Mutating a nanobody against a Bacillaceae winged helix-turn-helix transcriptional regulator

Target, the winged helix-turn-helix regulator (possibly one domain of it): MAHPYENMNKYWTDIYYHLHYEHKEKLTHQTIRILQHIEKTSQTGINELAEKMDVSQNTASEHVKRLMTKKYVRKQRDVVDERKVILTLTELGQEVLYRNTSLDEEKLQAIMEKLEERDQKKILEGLQLLSEAVQHVRPN

Starting nanobody, numbered sequentially along the chain: EVKLVESGGGLVQPGGSLRLSCAASGSIYSFYEMGWYRQTPGKQRDLVADILIDGTAYYGDSVKGRFTISRDNTKNTVYLQMNSLKPEDTAVYYCYGDDPLFRQYWGQGTQVTVSS

Predicted complex (target, then binder):
């Protein structure tokens, strides 16, 4: 039996695979997930990160150390409890995360401009509908 | 259905060597990264090693210099050469793979026991 949502996943993966930014640095997906979590969570510590990733604290700490060496992440002390360390993204970390998780708008524009205007509108409206519909779902 | 199947575990004496293999099937994409975690009862998983599609490798601190990860992209297979094994390397070793869409897949695990 055909599964239309499997086709949607295929379309999504084709789009991302062909239109993502060219990546100069090679990051593991695990470290990209760490950067995403730090960006979206205001009080990220090592213990919380280990729980989110379902790994030991040693493994979480090893990932953070690599990201700090690359200058993508820095440690700060919590203003309320100075014994507590909070992780934040640097500007370089924010840029690297964006490039590893986003479509390249120049490539996207070049493809979209080759389509008829009615088809461009269909694509935009379809993506907008889905984007708005998912706003009720908590991110993982 | 994507499946990861580990092999090569077993019992070995301290100072010995083992080579783990993990073959992936059922994926329409090459894995962006593949790797190994290990886990002992009652503890959370520790990263052993991972390797990107271009061959760039990362190691957990406790195994660096003793273990070597490699992959054969044409066979969708990752290998872990484990040298100078110690009793603290005793664990279940899990293969994992991560595709271009950030979907993770895990094998069922293979036991490695380092004991006199």
């Amino acid at each position: 039996m055909a599964h239309p949502y499997e086709n949607m996943n295929k379309y999504w993966t084709d789009i991302y695979y062909h239109l993502h930014y060219e990546h100069k640095e090679k990051l593991t997906h695990q470290t990209i997930r760490i950067l995403q979590h730090i960006e979206k969570t205001s009080q990220t510590g090592i213990n919380e990160l280990a729980e989110k990733m379902d790994v030991s604290q040693n493994t979480a700490s090893e990932h953070v150390k690599r990201l700090m060496t690359k200058k993508y992440v820095r440690k700060q002390r919590d203003v309320v409890d100075e014994r507590k360390v909070i992780l934040t993204l640097t500007e370089l970390g924010q840029e690297v995360l964006y490039r590893n998780t986003s479509l390249d708008e120049e490539k996207l524009q070049a493809i979209m401009e080759k389509l008829e205007e009615r088809d461009q509108k269909k694509i935009l409206e379809g993506l907008q509908l889905l984007s708005e519909a998912v706003q009720h779902v908590r991110p993982n | 259905e994507v499946k990861l199947v580990e092999s090569g575990g077993g019992l070995v004496q301290p100072g010995g060597s083992l080579r783990l293999s993990c073959a992936a099937s059922g994926s329409i994409y090459s894995f962006y990264e593949m790797g190994w975690y290990r886990q002992t009862p009652g503890k959370q998983r520790d990263l052993v090693a991972d390797i990107l599609i271009d061959g760039t490798a990362y190691y957990g601190d406790s195994v660096k210099g003793r273990f070597t990860i490699s992959r054969d992209n044409t066979k969708n297979t990752v290998y872990l050469q484990m040298n100078s094994l110690k009793p603290e390397d005793t664990a279940v070793y899990y293969c994992y793979g991560d595709d271009p869409l950030f979907r993770q897949y895990w094998g069922q695990g293979t036991q490695v026991t380092v004991s006199s």

All structures and outcomes here are computed predictions, and none has been confirmed by experiment.

Problem 1. The starting binder is the first reference. What do D50E/F102G, in CDR2 and CDR3, do to it?

Solution. They are expected to hurt greatly. Binder Asp50 lay against target Thr28, and binder Phe102 against target His29 and Ile32; the variant cannot be placed reliably. Losing the ring is a plausible cause, but the two effects cannot be separated.

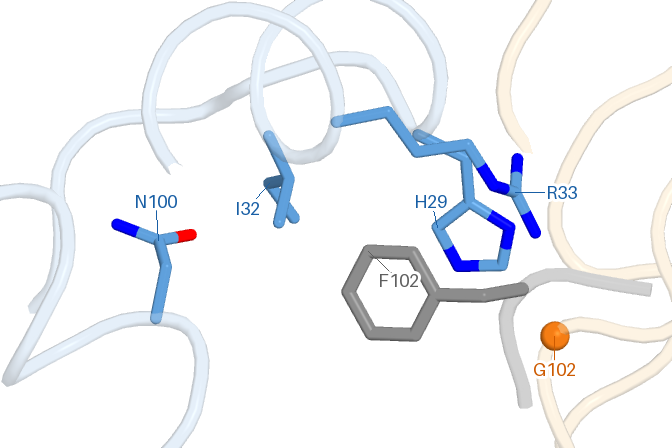
F102G beside target His29, Ile32, Arg33 and Asn100, with the old side chain gray, the new one orange and the target's residues blue. Dashes in these pictures mark polar contacts in a single prediction; the text goes by what most predictions agree on, which may be fewer bonds.

Problem 2. What follows from D54E/P100Y, in CDR2 and CDR3?

Solution. The modelled interaction is essentially unchanged, so the reference stays. Either acid at binder position 54 touches target Lys26. Binder Tyr100 rests on target Tyr16, Tyr17 and His20, where proline made little contact, but contacts shift elsewhere too and no net benefit emerges.

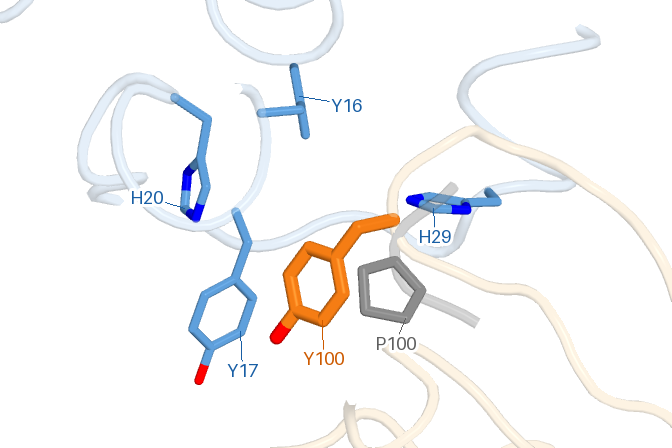
P100Y beside target Tyr16, Tyr17, His20 and His29.

Problem 3. How does Y32F/D54S, in CDR1 and CDR2, fare?

Solution. It is predicted to weaken binding sharply. Phenylalanine lacks the hydroxyl with which binder Tyr32 could hydrogen-bond to the backbone of target Leu27, and serine removes a negative charge beside target Lys26. Either loss may matter, and no dependable pose remains.

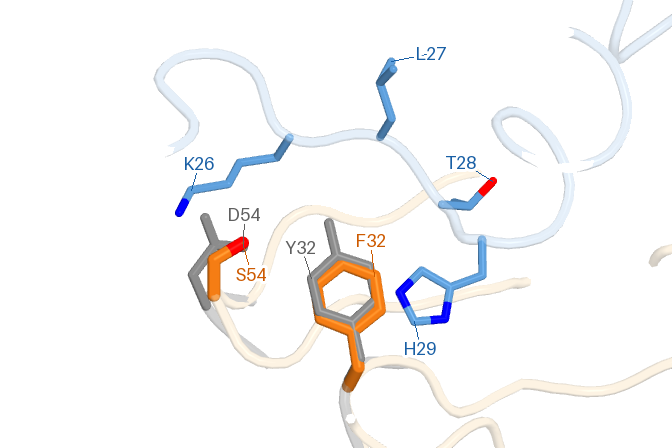
Y32F/D54S laid onto the earlier pose, with target Lys26, Leu27, Thr28 and His29.

Problem 4. What about E33D/L101I, in CDR1 and CDR3?

Solution. This step is predicted to be advantageous and becomes the reference. The shorter binder Asp33 still touches target Thr28 and hydrogen-bonds to the backbone of target His29. Binder Ile101 keeps leucine's contact with target Thr13 and adds target Tyr16 and Tyr17. The branched side chain may fit those rings better, though either mutation could be responsible.

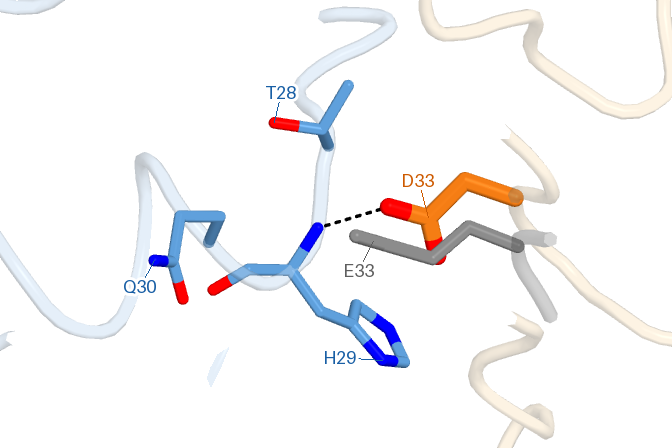
E33D beside target Thr28, His29 and Gln30.

Problem 5. What happens with L52E in CDR2?

Solution. The modelled interaction gets much weaker. Binder Leu52 nestled against target Lys26, Leu27 and Thr28, while the variant has no trustworthy placement. Despite the nearby lysine, this spot probably needs nonpolar packing.

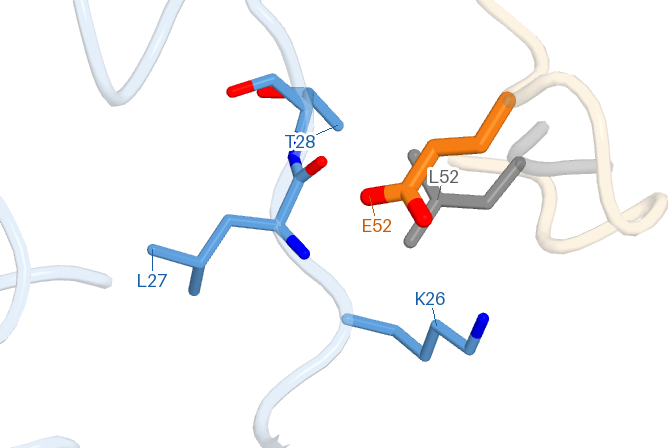
L52E beside target Lys26, Leu27 and Thr28.

Problem 6. How does D50E/D99K, in CDR2 and CDR3, compare?

Solution. It is predicted to be highly damaging. Binder Glu50 gains a salt bridge to target Arg66, but binder positions 98 and 99 both lose hydrogen bonds to target His29, and binder Tyr32 loses its bond to target Leu27. These losses may outweigh the new charge pair.

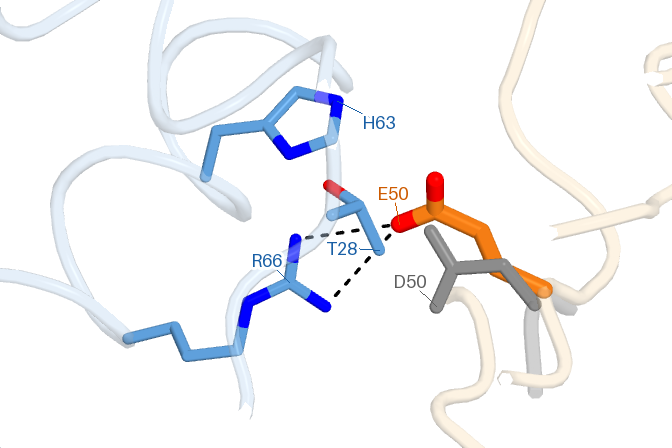
D50E beside target Thr28, His63 and Arg66.

Problem 7. What is the effect of Y29I/L52R, in CDR1 and CDR2?

Solution. The pair is expected to hurt badly. Binder Tyr29 had leaned on target Tyr17, and the variant finds no convincing pose. Arginine's result echoes glutamate's at position 52, suggesting that neither charge suits it, although Y29I may contribute.

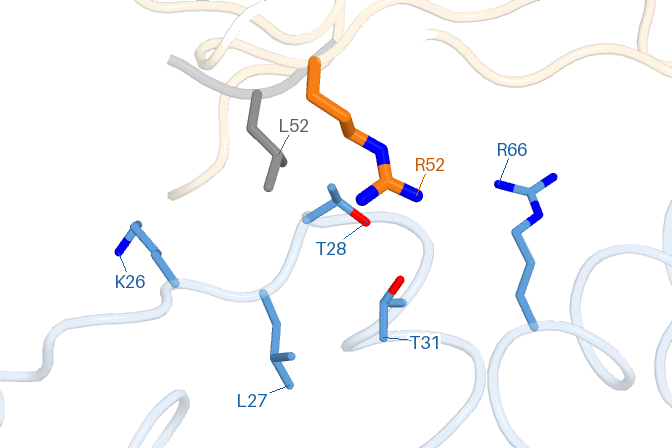
L52R beside target Lys26, Leu27, Thr28, Thr31 and Arg66.

Problem 8. What does Y29F/F102Q, in CDR1 and CDR3, do?

Solution. It is predicted to weaken binding greatly. The binder gives up a hydroxyl at position 29 and the ring that met target Tyr16, His29 and Ile32. The resulting complex is too uncertain to show what replaces those contacts.

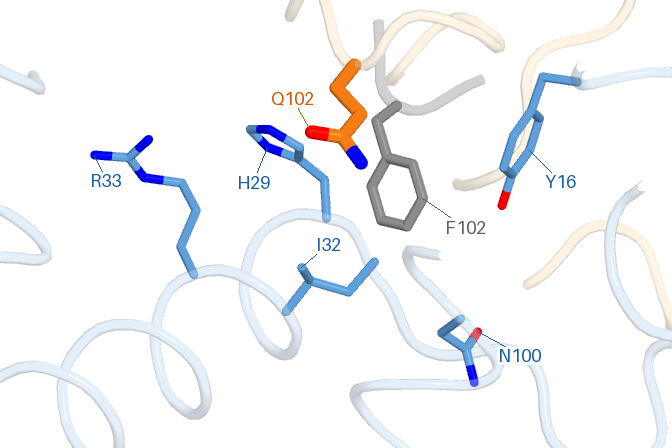
F102Q beside target Tyr16, His29, Ile32, Arg33 and Asn100.

Problem 9. And F102Q alone?

Solution. The modelled interaction gets weaker. Binder Gln102 hydrogen-bonds to target Tyr16 and the backbone of target Asn100, but loses target Ile32 and the backbone bond to target Arg33. Polar bonds seem a poor substitute for the ring. The milder decline suggests that Y29F added harm in step 8.

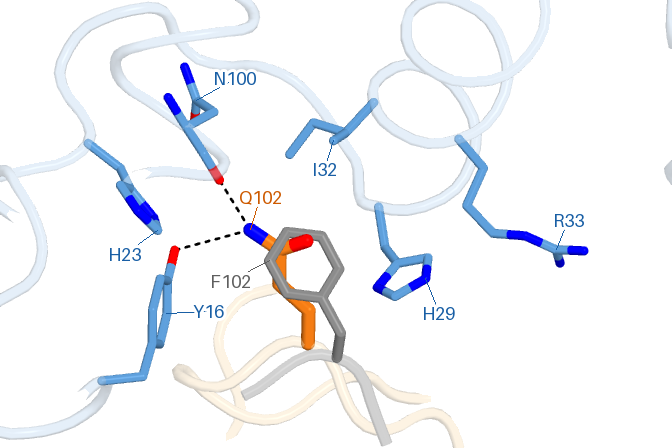
F102Q beside target Tyr16, His23, His29, Ile32, Arg33 and Asn100.

Problem 10. How does F102H fare at the same site?

Solution. It is predicted to be very damaging. Binder His102 hydrogen-bonds to target Tyr16, His29 and Asn100, yet, like glutamine, lets go of target Ile32 and Arg33. A ring alone appears insufficient; phenylalanine's size and nonpolar character probably both count.

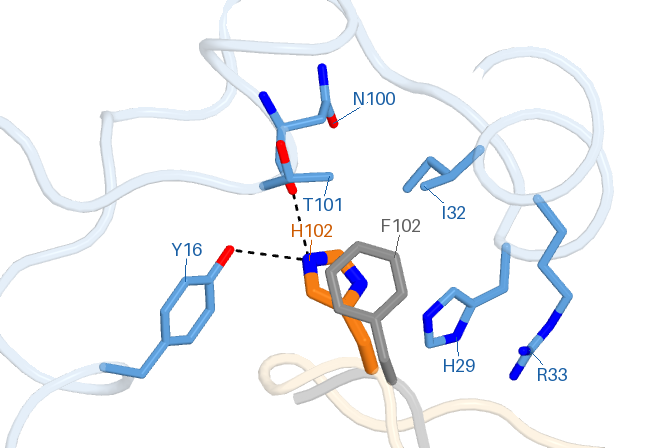
F102H beside target Tyr16, His29, Ile32, Arg33, Asn100 and Thr101.

Problem 11. What follows from L52I/P100F, in CDR2 and CDR3?

Solution. The pair is predicted to strengthen binding and is carried into the reference. Binder Ile52 preserves the packing against target Lys26, Leu27 and Thr28. Binder Phe100 extends proline's contact with target Tyr17 to Tyr16 and His20, and binder Tyr29 gains a hydrogen bond to target Asp14. Broader aromatic packing may help, but tyrosine made similar contacts without net gain in step 2, so the credit remains unassigned.

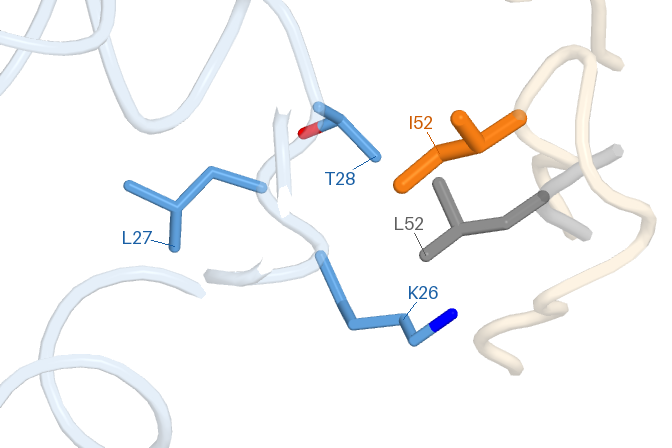
L52I beside target Lys26, Leu27 and Thr28.

Problem 12. What about T56I/Y58D, both in CDR2?

Solution. The modelled interaction gets far weaker. Binder Tyr58 hydrogen-bonded to the backbone of target Lys26 and touched target Thr28 and Arg66; the short aspartate retains only Arg66. Binder Ile56 also loses threonine's contact with target Lys26, so both mutations may loosen this loop's hold.

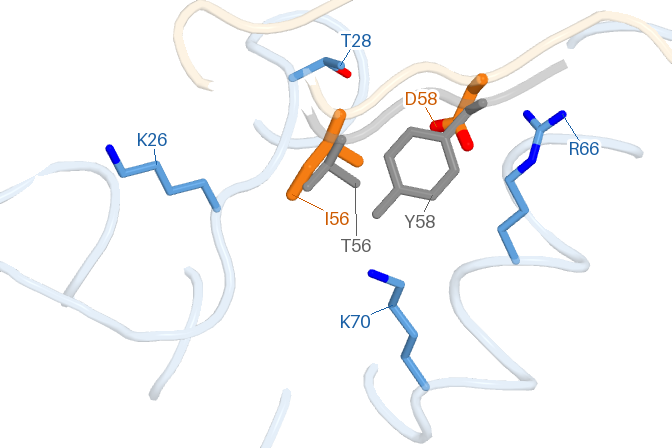
T56I/Y58D beside target Lys26, Thr28, Arg66 and Lys70.

Problem 13. What happens with Y29F/I101G, in CDR1 and CDR3?

Solution. This step is expected to hurt severely. Phenylalanine cannot make tyrosine's side-chain hydrogen bond to target Asp14, and glycine removes the binder side chain that met target Thr13 and Tyr16. With no reliable pose, both explanations are tentative.

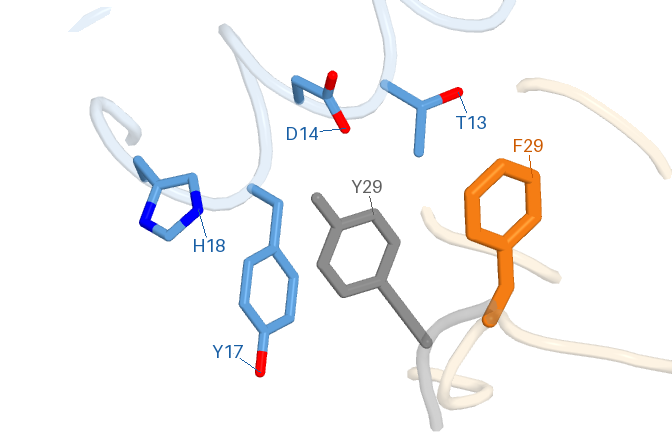
Y29F laid onto the earlier pose, with target Thr13, Asp14, Tyr17 and His18.

Problem 14. What does D98Q in CDR3 do?

Solution. It is predicted to weaken binding. Binder Gln98 still touches target His29, but lacks aspartate's hydrogen bond to it and the salt bridge to target Arg33. The negative charge appears useful here.

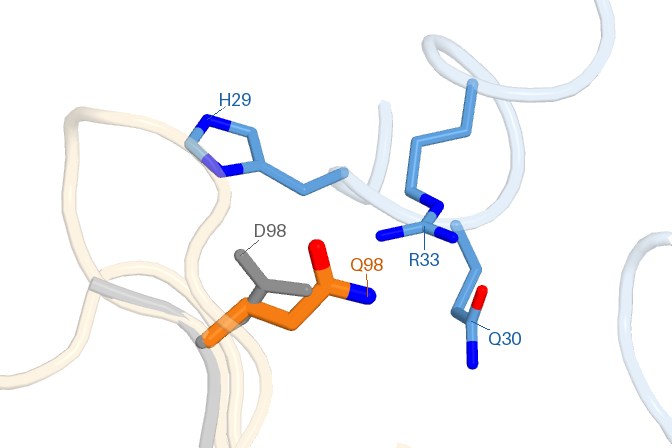
D98Q beside target His29, Gln30 and Arg33.

Problem 15. How does Y29N/R103S, in CDR1 and CDR3, compare?

Solution. It is predicted to be strongly damaging. Binder Tyr29 spanned target Thr13, Asp14 and Tyr17, whereas asparagine makes no lasting contact. Binder position 103 only grazes the target before and after, making the lost tyrosine the likelier, though unproven, cause.

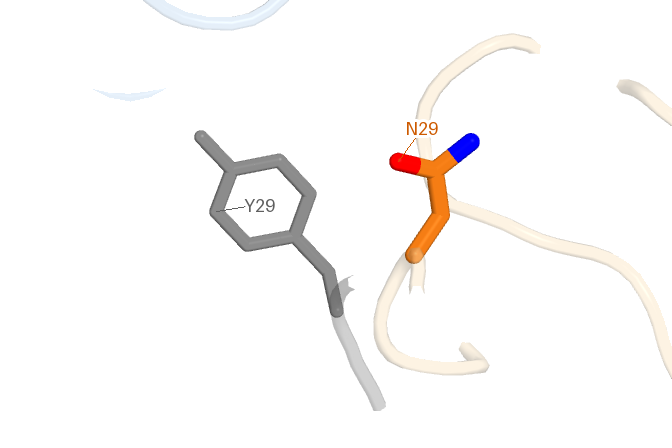
Y29N with the old binder laid onto the new pose and no target residue near enough to draw.

Problem 16. What is the effect of I52V/F102L, in CDR2 and CDR3?

Solution. The modelled interaction weakens markedly. Binder Val52 keeps target Thr28 but loses Lys26 and Leu27, while binder Leu102 keeps target His29 but loses Ile32. Both remain nonpolar, which suggests that reach matters too.

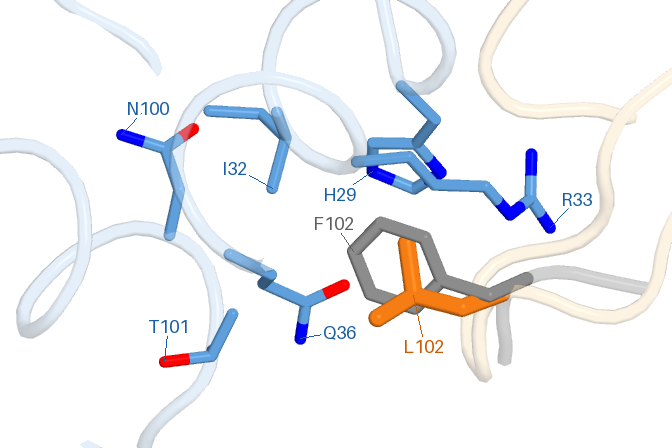
F102L beside target His29, Ile32, Arg33, Gln36, Asn100 and Thr101.

Problem 17. What about I101G/Q104E, both in CDR3?

Solution. Together they are expected to hurt greatly. Binder Gln104 only brushed target Gln30 and Arg33, whereas binder Ile101 sat against target Thr13 and Tyr16. As in step 13, the pose becomes uncertain, perhaps because glycine removes packing and loosens the loop, though neither step isolates it.

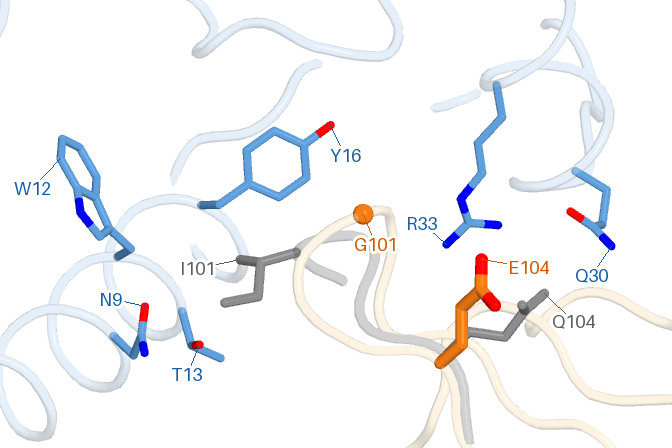
I101G/Q104E laid onto the earlier pose, with target Asn9, Trp12, Thr13, Tyr16, Gln30 and Arg33.

Problem 18. How does F100W in CDR3 fare?

Solution. It is expected to help and becomes the reference. Binder Trp100 meets the same target Tyr16, Tyr17 and His20, perhaps covering them more fully with its larger ring system. Binder Ile28 also gains contact with target Lys10, and binder Ile101 with target Trp12.

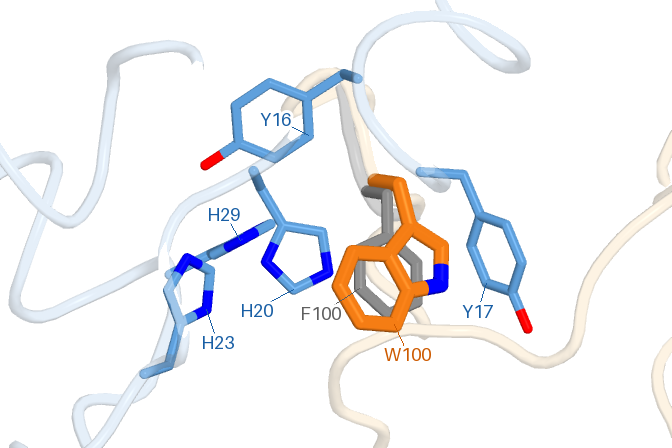
F100W beside target Tyr16, Tyr17, His20, His23 and His29.

The best design overall carries E33D/L52I/P100W/L101I, and its confidently modelled interaction is much stronger than the starting binder's.

Final sequence: EVKLVESGGGLVQPGGSLRLSCAASGSIYSFYDMGWYRQTPGKQRDLVADIIIDGTAYYGDSVKGRFTISRDNTKNTVYLQMNSLKPEDTAVYYCYGDDWIFRQYWGQGTQVTVSS

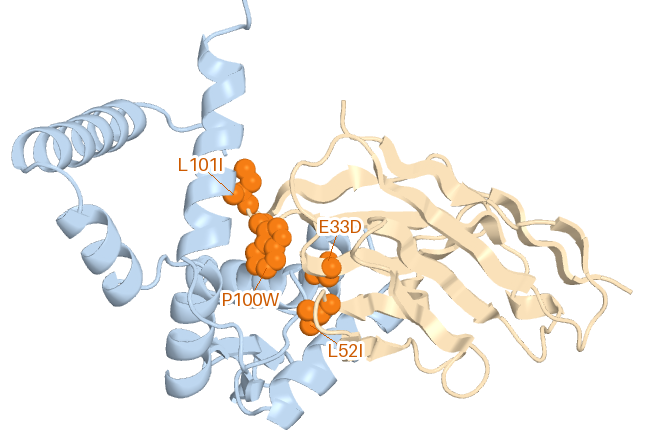
The final complex, with the target pale blue, the binder pale orange and the side chains changed from the start as orange spheres.

The predictions favor aromatic and nonpolar binder side chains along the target helix bearing Thr13, Tyr16 and Tyr17: tryptophan at 100, isoleucine at 101 and tyrosine at 29, which also bonds to target Asp14. Around target His29, Ile32 and Arg33, they favor phenylalanine at binder position 102 and aspartate at 98.

Along target Lys26 to His29, the preferred binder packs with Ile52 and hydrogen-bonds to the target backbone through Tyr32, Asp33 and Tyr58. Its framework also meets target Gln30, Val55, Ser56 and Thr59, though no step tests those contacts.

The predictions argue against charge at binder position 52, polar residues at 102 and replacing the acid at 98 with an amide. Paired mutations also caution against shrinking positions 29, 52, 58, 101 or 102, and against giving up established contacts for a new salt bridge.